# A nanobody against a phage XkdN-like protein

Our target, a phage XkdN-like protein from Oscillospiraceae: MNLTEMLLASDISEFSMPERELEIKRLSNLYRHPFVITFRAIRPDEEEEIQRDCMTITKDGVDLDSSRMKYSTAAKCILSPDIRNKELQKKFNAENHMELLKKMFLIGEVSAVYDQIQELSGYGKDKVEEIKNL

Our starting binder, a nanobody: EVQLVESGGGVVQPGGSLRLSCVASRIDVIMHFMAWYRQTPGNQRDWLATILPNGITLYADSVKGRFTVSRDNAKNTVYLQMNSLRPEDTALYYCRDLLDDYWGQGTLVTVSS

Here is the predicted structure of the unmutated complex.
Amino acid sequence: MNLTEMLLASDISEFSMPERELEIKRLSNLYRHPFVITFRAIRPDEEEEIQRDCMTITKDGVDLDSSRMKYSTAAKCILSPDIRNKELQKKFNAENHMELLKKMFLIGEVSAVYDQIQELSGYGKDKVEEIKNL
Amino acid sequence: EVQLVESGGGVVQPGGSLRLSCVASRIDVIMHFMAWYRQTPGNQRDWLATILPNGITLYADSVKGRFTVSRDNAKNTVYLQMNSLRPEDTALYYCRDLLDDYWGQGTLVTVSS
């Protein structure tokens, strides 16, 4: 069976974006319950949009708003909790999902989530391997 | 702590070539925005090239066509291939991680007859 035939026979759910979980220990302690966020890999079009918003290319270099990039990536990819929930935003006195994210999580927590999203999105070592001696 | 260590600098004649290396620790270069800069005494650091996680490369006008940035994920290394070198390319060359704002120590390139 060739790869095309195998793909046609496969269950489409096998091709959903990868997901991962991460416990935020500070929040687990606060709520006395495991606080486990769920997030997915970033889509290529989402990454391009974020780069366009966060990166400025001039004759003098590339200016990267790295904080905004990390927050925007996390905001796009977090599946749980639902940061777009309006009642949750109101509870935290946030005007939008980005403000809610900034109010709920510490900078280091967002940076850790960003790193996991990047790894989940295929950028890490051992994600693609060249076939040569076998 | 992230460390960026440049090497490959030296003395070369005009028209020559040199390849600089930047070996990173505690970050994967493929997941970061890696850049090369250079500095002459009394001046600000000048941007030369950037390689993005998706592999897109960007160059300053002054080095387009002569310099090429690349990377080797297995060695966690970013390279700057410098061709057709000129005396004005004499400088201290730095590697930078734009995402977390780390700099290397620099490697000296001298282009002289």
């Amino acid at each position: 069976m060739n790869l095309t035939e195998m793909l046609l026979a496969s269950d489409i759910s096998e091709f959903s974006m990868p997901e991962r979980e991460l416990e935020i220990k500070r929040l687990s302690n606060l709520y006395r319950h495991p606080f486990v966020i769920t997030f997915r890999a970033i889509r290529p079009d989402e990454e391009e949009e974020i780069q366009r918003d966060c990166m400025t290319i001039t004759k003098d270099g590339v200016d990267l708003d790295s904080s905004r990039m990390k927050y925007s990536t996390a905001a796009k990819c977090i599946l749980s909790p639902d940061i777009r929930n309006k009642e949750l935003q109101k509870k935290f006195n946030a005007e939008n999902h980005m403000e809610l994210l900034k109010k709920m999580f510490l900078i280091g927590e967002v940076s850790a989530v960003y790193d996991q999203i990047q790894e989940l999105s295929g950028y890490g070592k051992d994600k693609v391997e060249e076939i040569k001696n076998l | 702590e992230v460390q960026l260590v440049e090497s490959g600098g030296g003395v070369v004649q005009p028209g020559g070539s040199l390849r600089l290396s930047c070996v990173a620790s505690r970050i994967d270069v493929i997941m970061h925005f890696m850049a090369w800069y250079r500095q002459t005494p009394g001046n600000q650091r000048d941007w030369l090239a950037t390689i993005l996680p998706n592999g897109i490369t960007l160059y300053a006008d002054s080095v387009k066509g002569r310099f090429t940035v690349s990377r080797d994920n297995a060695k966690n290394t970013v390279y700057l291939q410098m061709n057709s070198l000129r005396p004005e390319d004499t400088a201290l060359y730095y590697c930078r991680d734009l995402l977390d704002d780390y700099w290397g120590q620099g490697t000296l390139v001298t282009v002289s007859s």

The target's site has a largely hydrophobic strand region, with Met55, Ile57, Val62 and Leu64. Helices contribute Gln51, Ser66, Met69, Lys70 and the stretch from Tyr114 to Glu119, followed by a loop carrying Tyr123, Gly124 and Lys125.

We number each chain sequentially, without an antibody scheme. Every structure and binding change here is computed, and none is measured. Mutations are always in the binder, and each variant is compared with the reference, our best design up to that point.

## CDR3 and the hydrophobic patch

With Leu98Ile/Leu99Tyr, predicted binding suffers badly. In the reference, CDR3's Leu98 rests on the target's Val62, while Leu99 lies against Lys70 and Tyr114 and hydrogen-bonds through its backbone to Ser66. The variant cannot be placed reliably. Branching at 98 or bulk at 99 may spoil the fit.

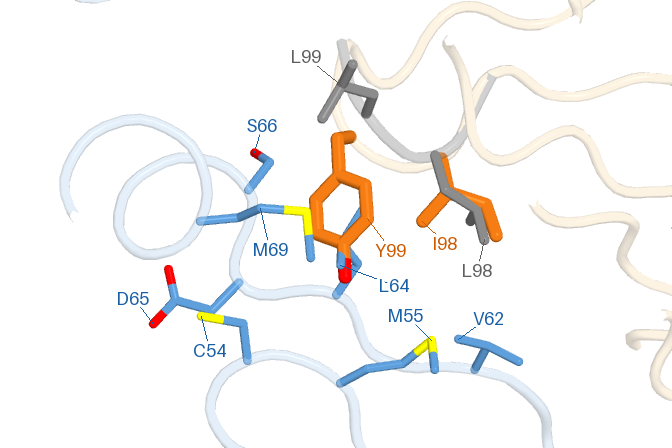
Leu98Ile/Leu99Tyr laid onto the earlier pose near Val62, Leu64 and Ser66, with old side chains gray, new ones orange and target residues blue. These views use one predicted model apiece and draw its polar contacts as dashes; the text follows the consensus of the predictions, so the two can differ.

Phe33Leu/Leu99Trp yields a much looser binder in the model. Phe33, in CDR1, normally covers the target's Met55, Leu64 and Met69. We shrink that cover while enlarging residue 99, and again no dependable pose emerges. Either mutation could be responsible.

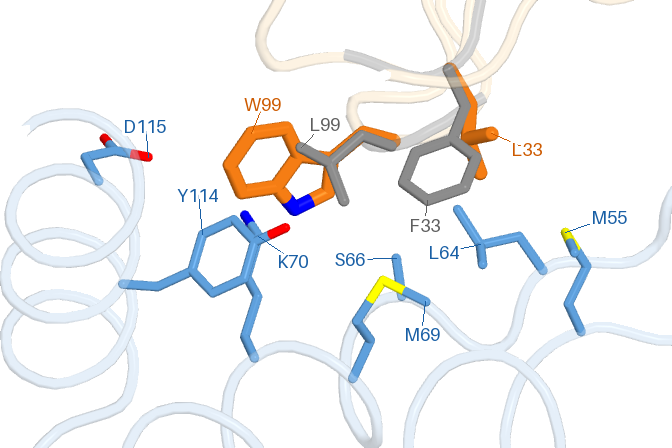
Phe33Leu/Leu99Trp laid onto the earlier pose near Met55, Leu64, Met69 and Tyr114.

Here is Phe33Arg/Leu58Arg, which is predicted to fall far short of the reference. Leu58, in CDR2, ordinarily touches the target's Ile57, so both mutations put charge where hydrophobic surfaces met. That is plausibly costly, though the pose is too uncertain to inspect.

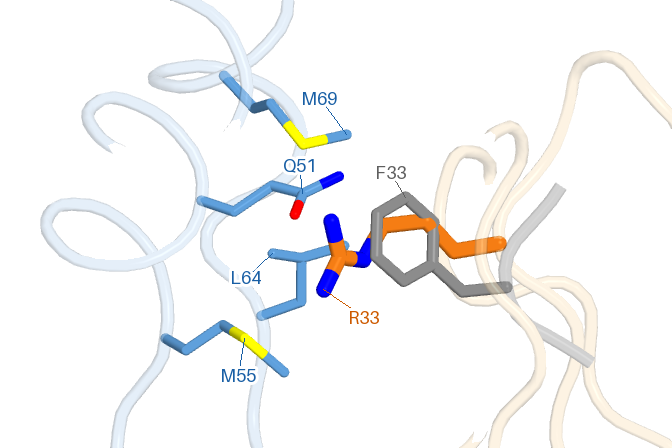
Phe33Arg, with the target's Gln51, Met55, Leu64 and Met69.

## The helix edge and the strands

Applied to the reference, Met31Asp/Thr50Leu strongly disfavors predicted binding. CDR1's Met31 touches the target's Gln118 and Tyr123. Aspartate keeps Tyr123 and hydrogen-bonds to the Gly124 backbone, but loses Gln118. In CDR2, residue 50 trades Val62 for Met55. The binder's Leu98 gains Leu64, while its framework Trp47 loses Asp60. An acid near Glu119 may be unwelcome, or the larger leucine may shift the fit.

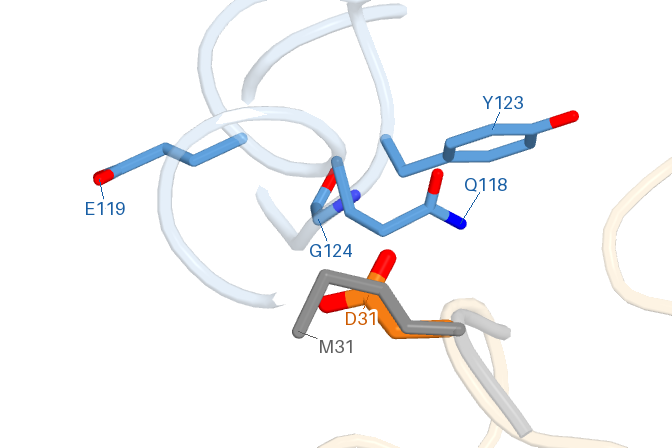
Met31Asp, with the target's Gln118, Glu119, Tyr123 and Gly124.

With Met31Arg, predicted binding is essentially unaffected. Arginine keeps methionine's partners, adds a salt bridge to the target's Glu119 and hydrogen-bonds to the Tyr123 backbone. The cost of taking a charge out of water may offset these gains. We keep the starting design.

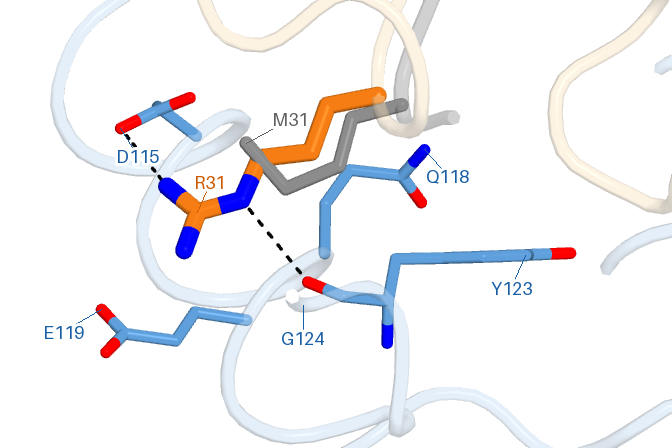
Met31Arg, with the target's Asp115, Gln118, Glu119 and Tyr123.

Asp28Arg/Leu98Phe yields a looser binder in the prediction. CDR1's Asp28 only grazes the target's Gly124 and Lys125, and arginine grazes Gly124 alone. Phe98 adds Leu64 to the Val62 contact, so the wider contact does not explain the decline. Reversing a charge near Lys125 might contribute.

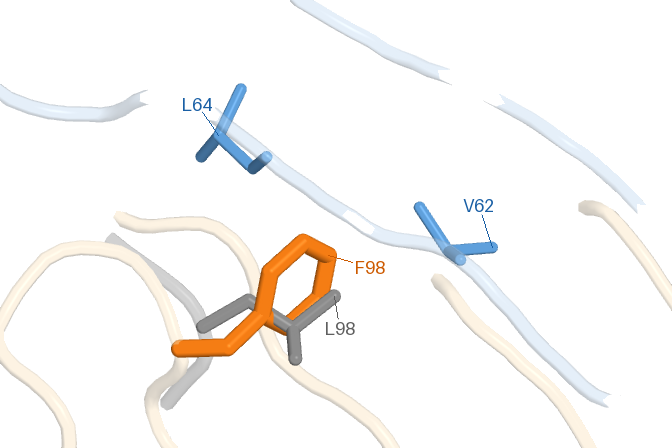
Leu98Phe, with the target's Val62 and Leu64.

## The strand surface and Lys70

Next is Phe33Tyr/Leu58Tyr, which is predicted to outperform the reference. Tyr33 keeps the target's Met55, Leu64 and Met69 covered and adds a hydrogen bond to Gln51. Tyr58 spans Ile57 and Val62, where leucine reached only Ile57. The binder's framework Asn73 also gains a hydrogen bond to the Gly124 backbone. Tyrosine seems suited to a hydrophobic patch with a polar rim, although we cannot divide the credit. Both mutations enter the reference.

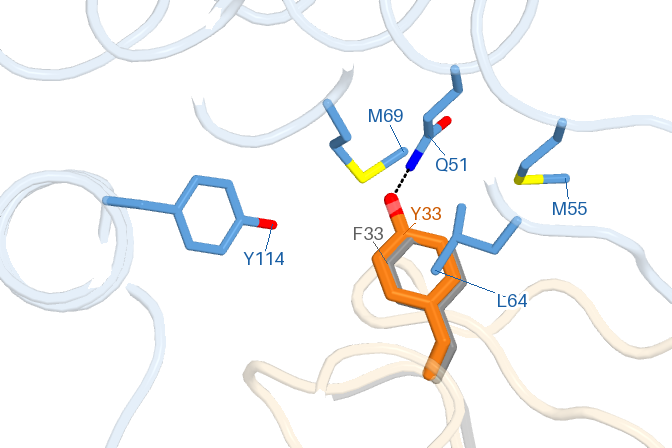
Phe33Tyr, with the target's Gln51, Met55, Leu64 and Met69.

On this new reference, Leu99Tyr/Asp100Gln heavily disfavors computed binding. Tyr99 still meets the target's Lys70 and Tyr114, but loses the Leu64 contact that leucine makes here and the backbone hydrogen bond to Ser66. Its CDR3 neighbour Asp100 forms a salt bridge with Lys70, whereas neutral glutamine finds no lasting partner. The loop appears to lose both polar anchors.

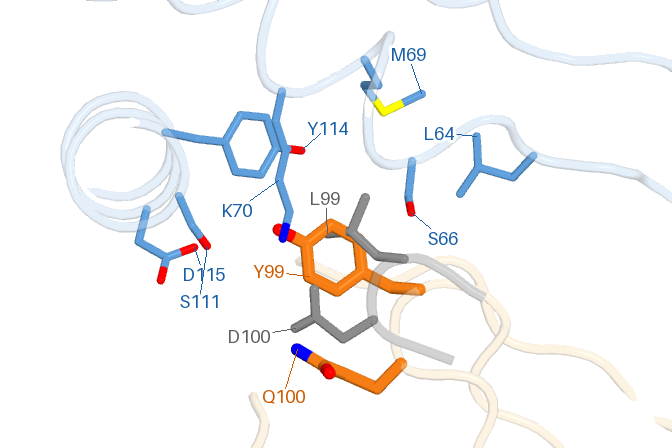
Leu99Tyr/Asp100Gln, with the target's Leu64, Ser66, Lys70 and Tyr114.

## Around Asp115 and Tyr123

With Met31Arg, now alongside both tyrosines, predicted binding improves. Like methionine in this reference, arginine lies along the target's Gln118, Glu119 and Tyr123. It adds a hydrogen bond to the Tyr123 backbone and a salt bridge, this time to Asp115, while the binder's Asn73 loses its bond to Gly124. The changed partner may explain why a previously neutral mutation now helps. We carry Arg31 forward.

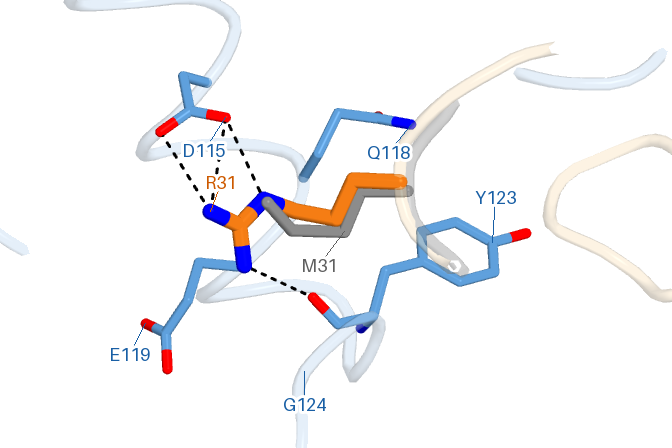
Met31Arg, with the target's Asp115, Gln118, Glu119 and Tyr123.

Pro53Asp yields a weaker predicted binder. CDR2's Pro53 sits against the target's Tyr123. Aspartate keeps that contact and hydrogen-bonds to Gln51 and Gln118, and the binder's Asn54 also bonds to Gln51. But the new acid lies close to the target's Glu47, and Arg31 loses its bridge to Asp115. These costs apparently outweigh the added hydrogen bonds.

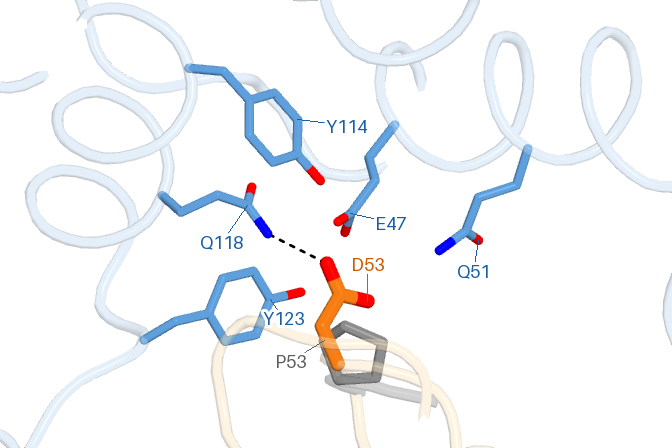
Pro53Asp, with the target's Glu47, Gln51, Gln118 and Tyr123.

Here is Pro53Leu/Tyr58Phe, which falls well below the reference in predicted binding. Leu53 still touches the target's Tyr123, but Phe58 keeps only Ile57 and loses Val62. The binder's Tyr33 gains some packing against Gln51, while Arg31 again loses Asp115. Since both replacements of Pro53 coincide with that loss, proline's rigidity may help organize this region.

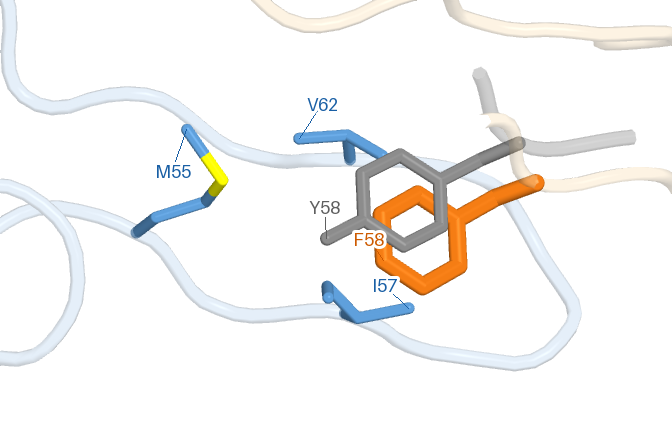
Tyr58Phe, with the target's Met55, Ile57 and Val62.

## Facing Leu64 and Met69

Applied alone, Tyr33Arg sharply disfavors predicted binding, and the complex no longer has a trustworthy pose. Arginine could in principle hydrogen-bond to the target's Gln51, but it replaces the ring over Met55, Leu64 and Met69 with a flexible, charged chain. That patch appears to need a nonpolar face.

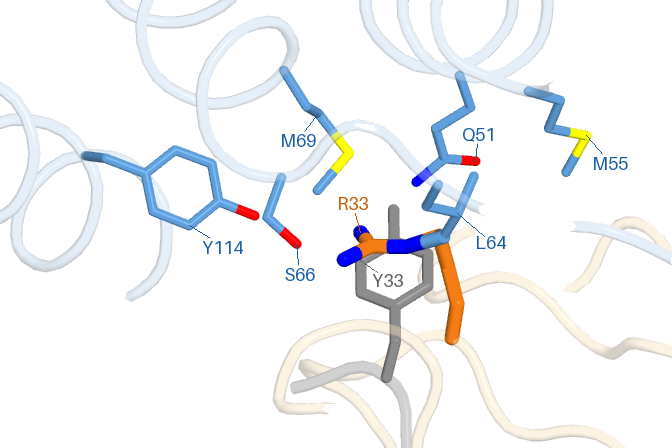
Tyr33Arg, with the target's Gln51, Met55, Leu64 and Met69.

With Leu98Lys/Leu99Phe, modelled binding suffers severely. Lys98 merely brushes the target's Val62 and Leu64, where leucine sat firmly on Val62. Phe99 touches Leu64, Ser66, Lys70 and Tyr114, yet lacks the backbone hydrogen bond to Ser66. The Arg31 bridge to Asp115 and the Tyr33 bond to Gln51 also vanish, suggesting that a disturbed CDR3 unsettles the wider interface.

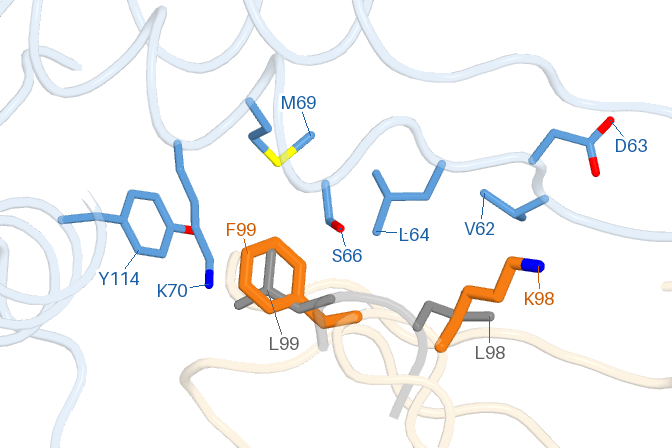
Leu98Lys/Leu99Phe, with the target's Val62, Leu64, Ser66, Lys70 and Tyr114.

## The Gly124 loop and the CDR2 face

Ile30Ser/Tyr58Ile yields a looser binder in the calculation. In CDR1, serine trades Ile30's contact with the target's Tyr123 for a hydrogen bond to the Gly124 backbone, and neighbouring Arg31 loses its bond to the Tyr123 backbone. Ile58 holds Ile57 but not Val62, although the binder's Trp47 gains contact there. Reduced coverage by residue 58 is one possible cause.

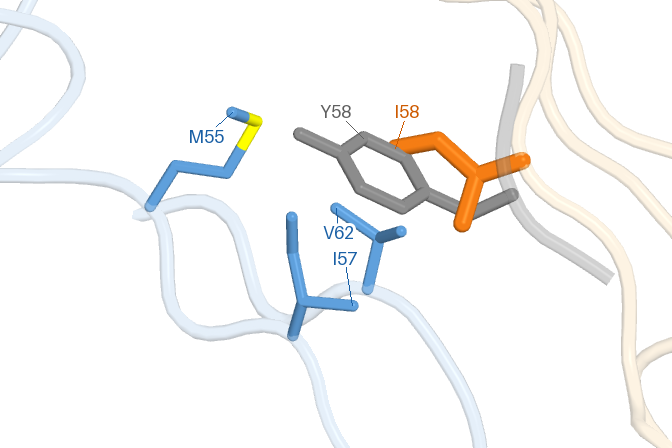
Tyr58Ile, with the target's Met55, Ile57 and Val62.

Here is Ile30Gly/Leu52Lys, which is predicted to bind better than the reference. Gly30 only skims the target's Tyr123 and Gly124, but the binder's Asp28 now settles against Gly124 and hydrogen-bonds to the Lys125 backbone. In CDR2, Lys52 keeps leucine's contact with Met55 and adds a hydrogen bond to Gln51. Trp47 gains Val62, while Arg31 loses its bond to the Tyr123 backbone. Glycine may let CDR1 reposition, and lysine offers a nonpolar stem with a polar tip, but neither is tested alone. Both are kept.

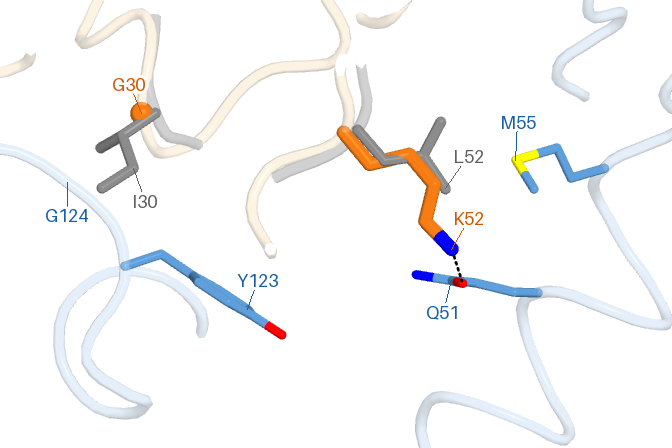
Ile30Gly/Leu52Lys, with the target's Gln51, Met55, Tyr123 and Gly124.

## What this target wants

Our best design carries Ile30Gly/Met31Arg/Phe33Tyr/Leu52Lys/Leu58Tyr. Its interface is modelled with confidence, and it is predicted to bind far better than the starting nanobody.

Its sequence: EVQLVESGGGVVQPGGSLRLSCVASRIDVGRHYMAWYRQTPGNQRDWLATIKPNGITYYADSVKGRFTVSRDNAKNTVYLQMNSLRPEDTALYYCRDLLDDYWGQGTLVTVSS

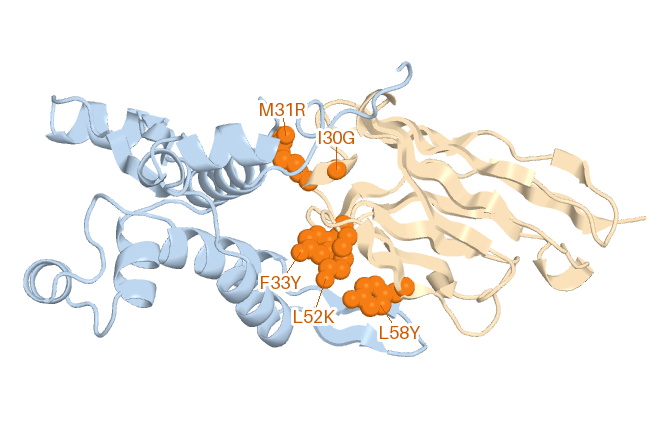
The final complex, with the target pale blue, the binder pale orange and the side chains that differ from the start as orange spheres.

The predictions favor hydrophobic cover over the target's Met55, Ile57, Val62, Leu64 and Met69, supplied by the binder's Tyr33 and Tyr58 with support from Trp47, Thr50 and Leu98. At the rim, they favor Tyr33 and Lys52 reaching Gln51, and Arg31 pairing with Asp115, a benefit seen only with the tyrosines present. Against the Tyr123 loop, they favor keeping Pro53 and, in combination with Lys52, a glycine at 30 with Asp28 nearby. In CDR3, they favor leaving Leu99 bonded to Ser66 and Asp100 paired with Lys70.

The clearest things to avoid, by these predictions, are arginine at 33 and an acid at 53. Aromatics at 99 and replacements of Leu98 also fare poorly every time, though always beside another mutation. Added contacts alone are a poor guide here: the favored designs add polar bonds at the rim while keeping the hydrophobic centre covered.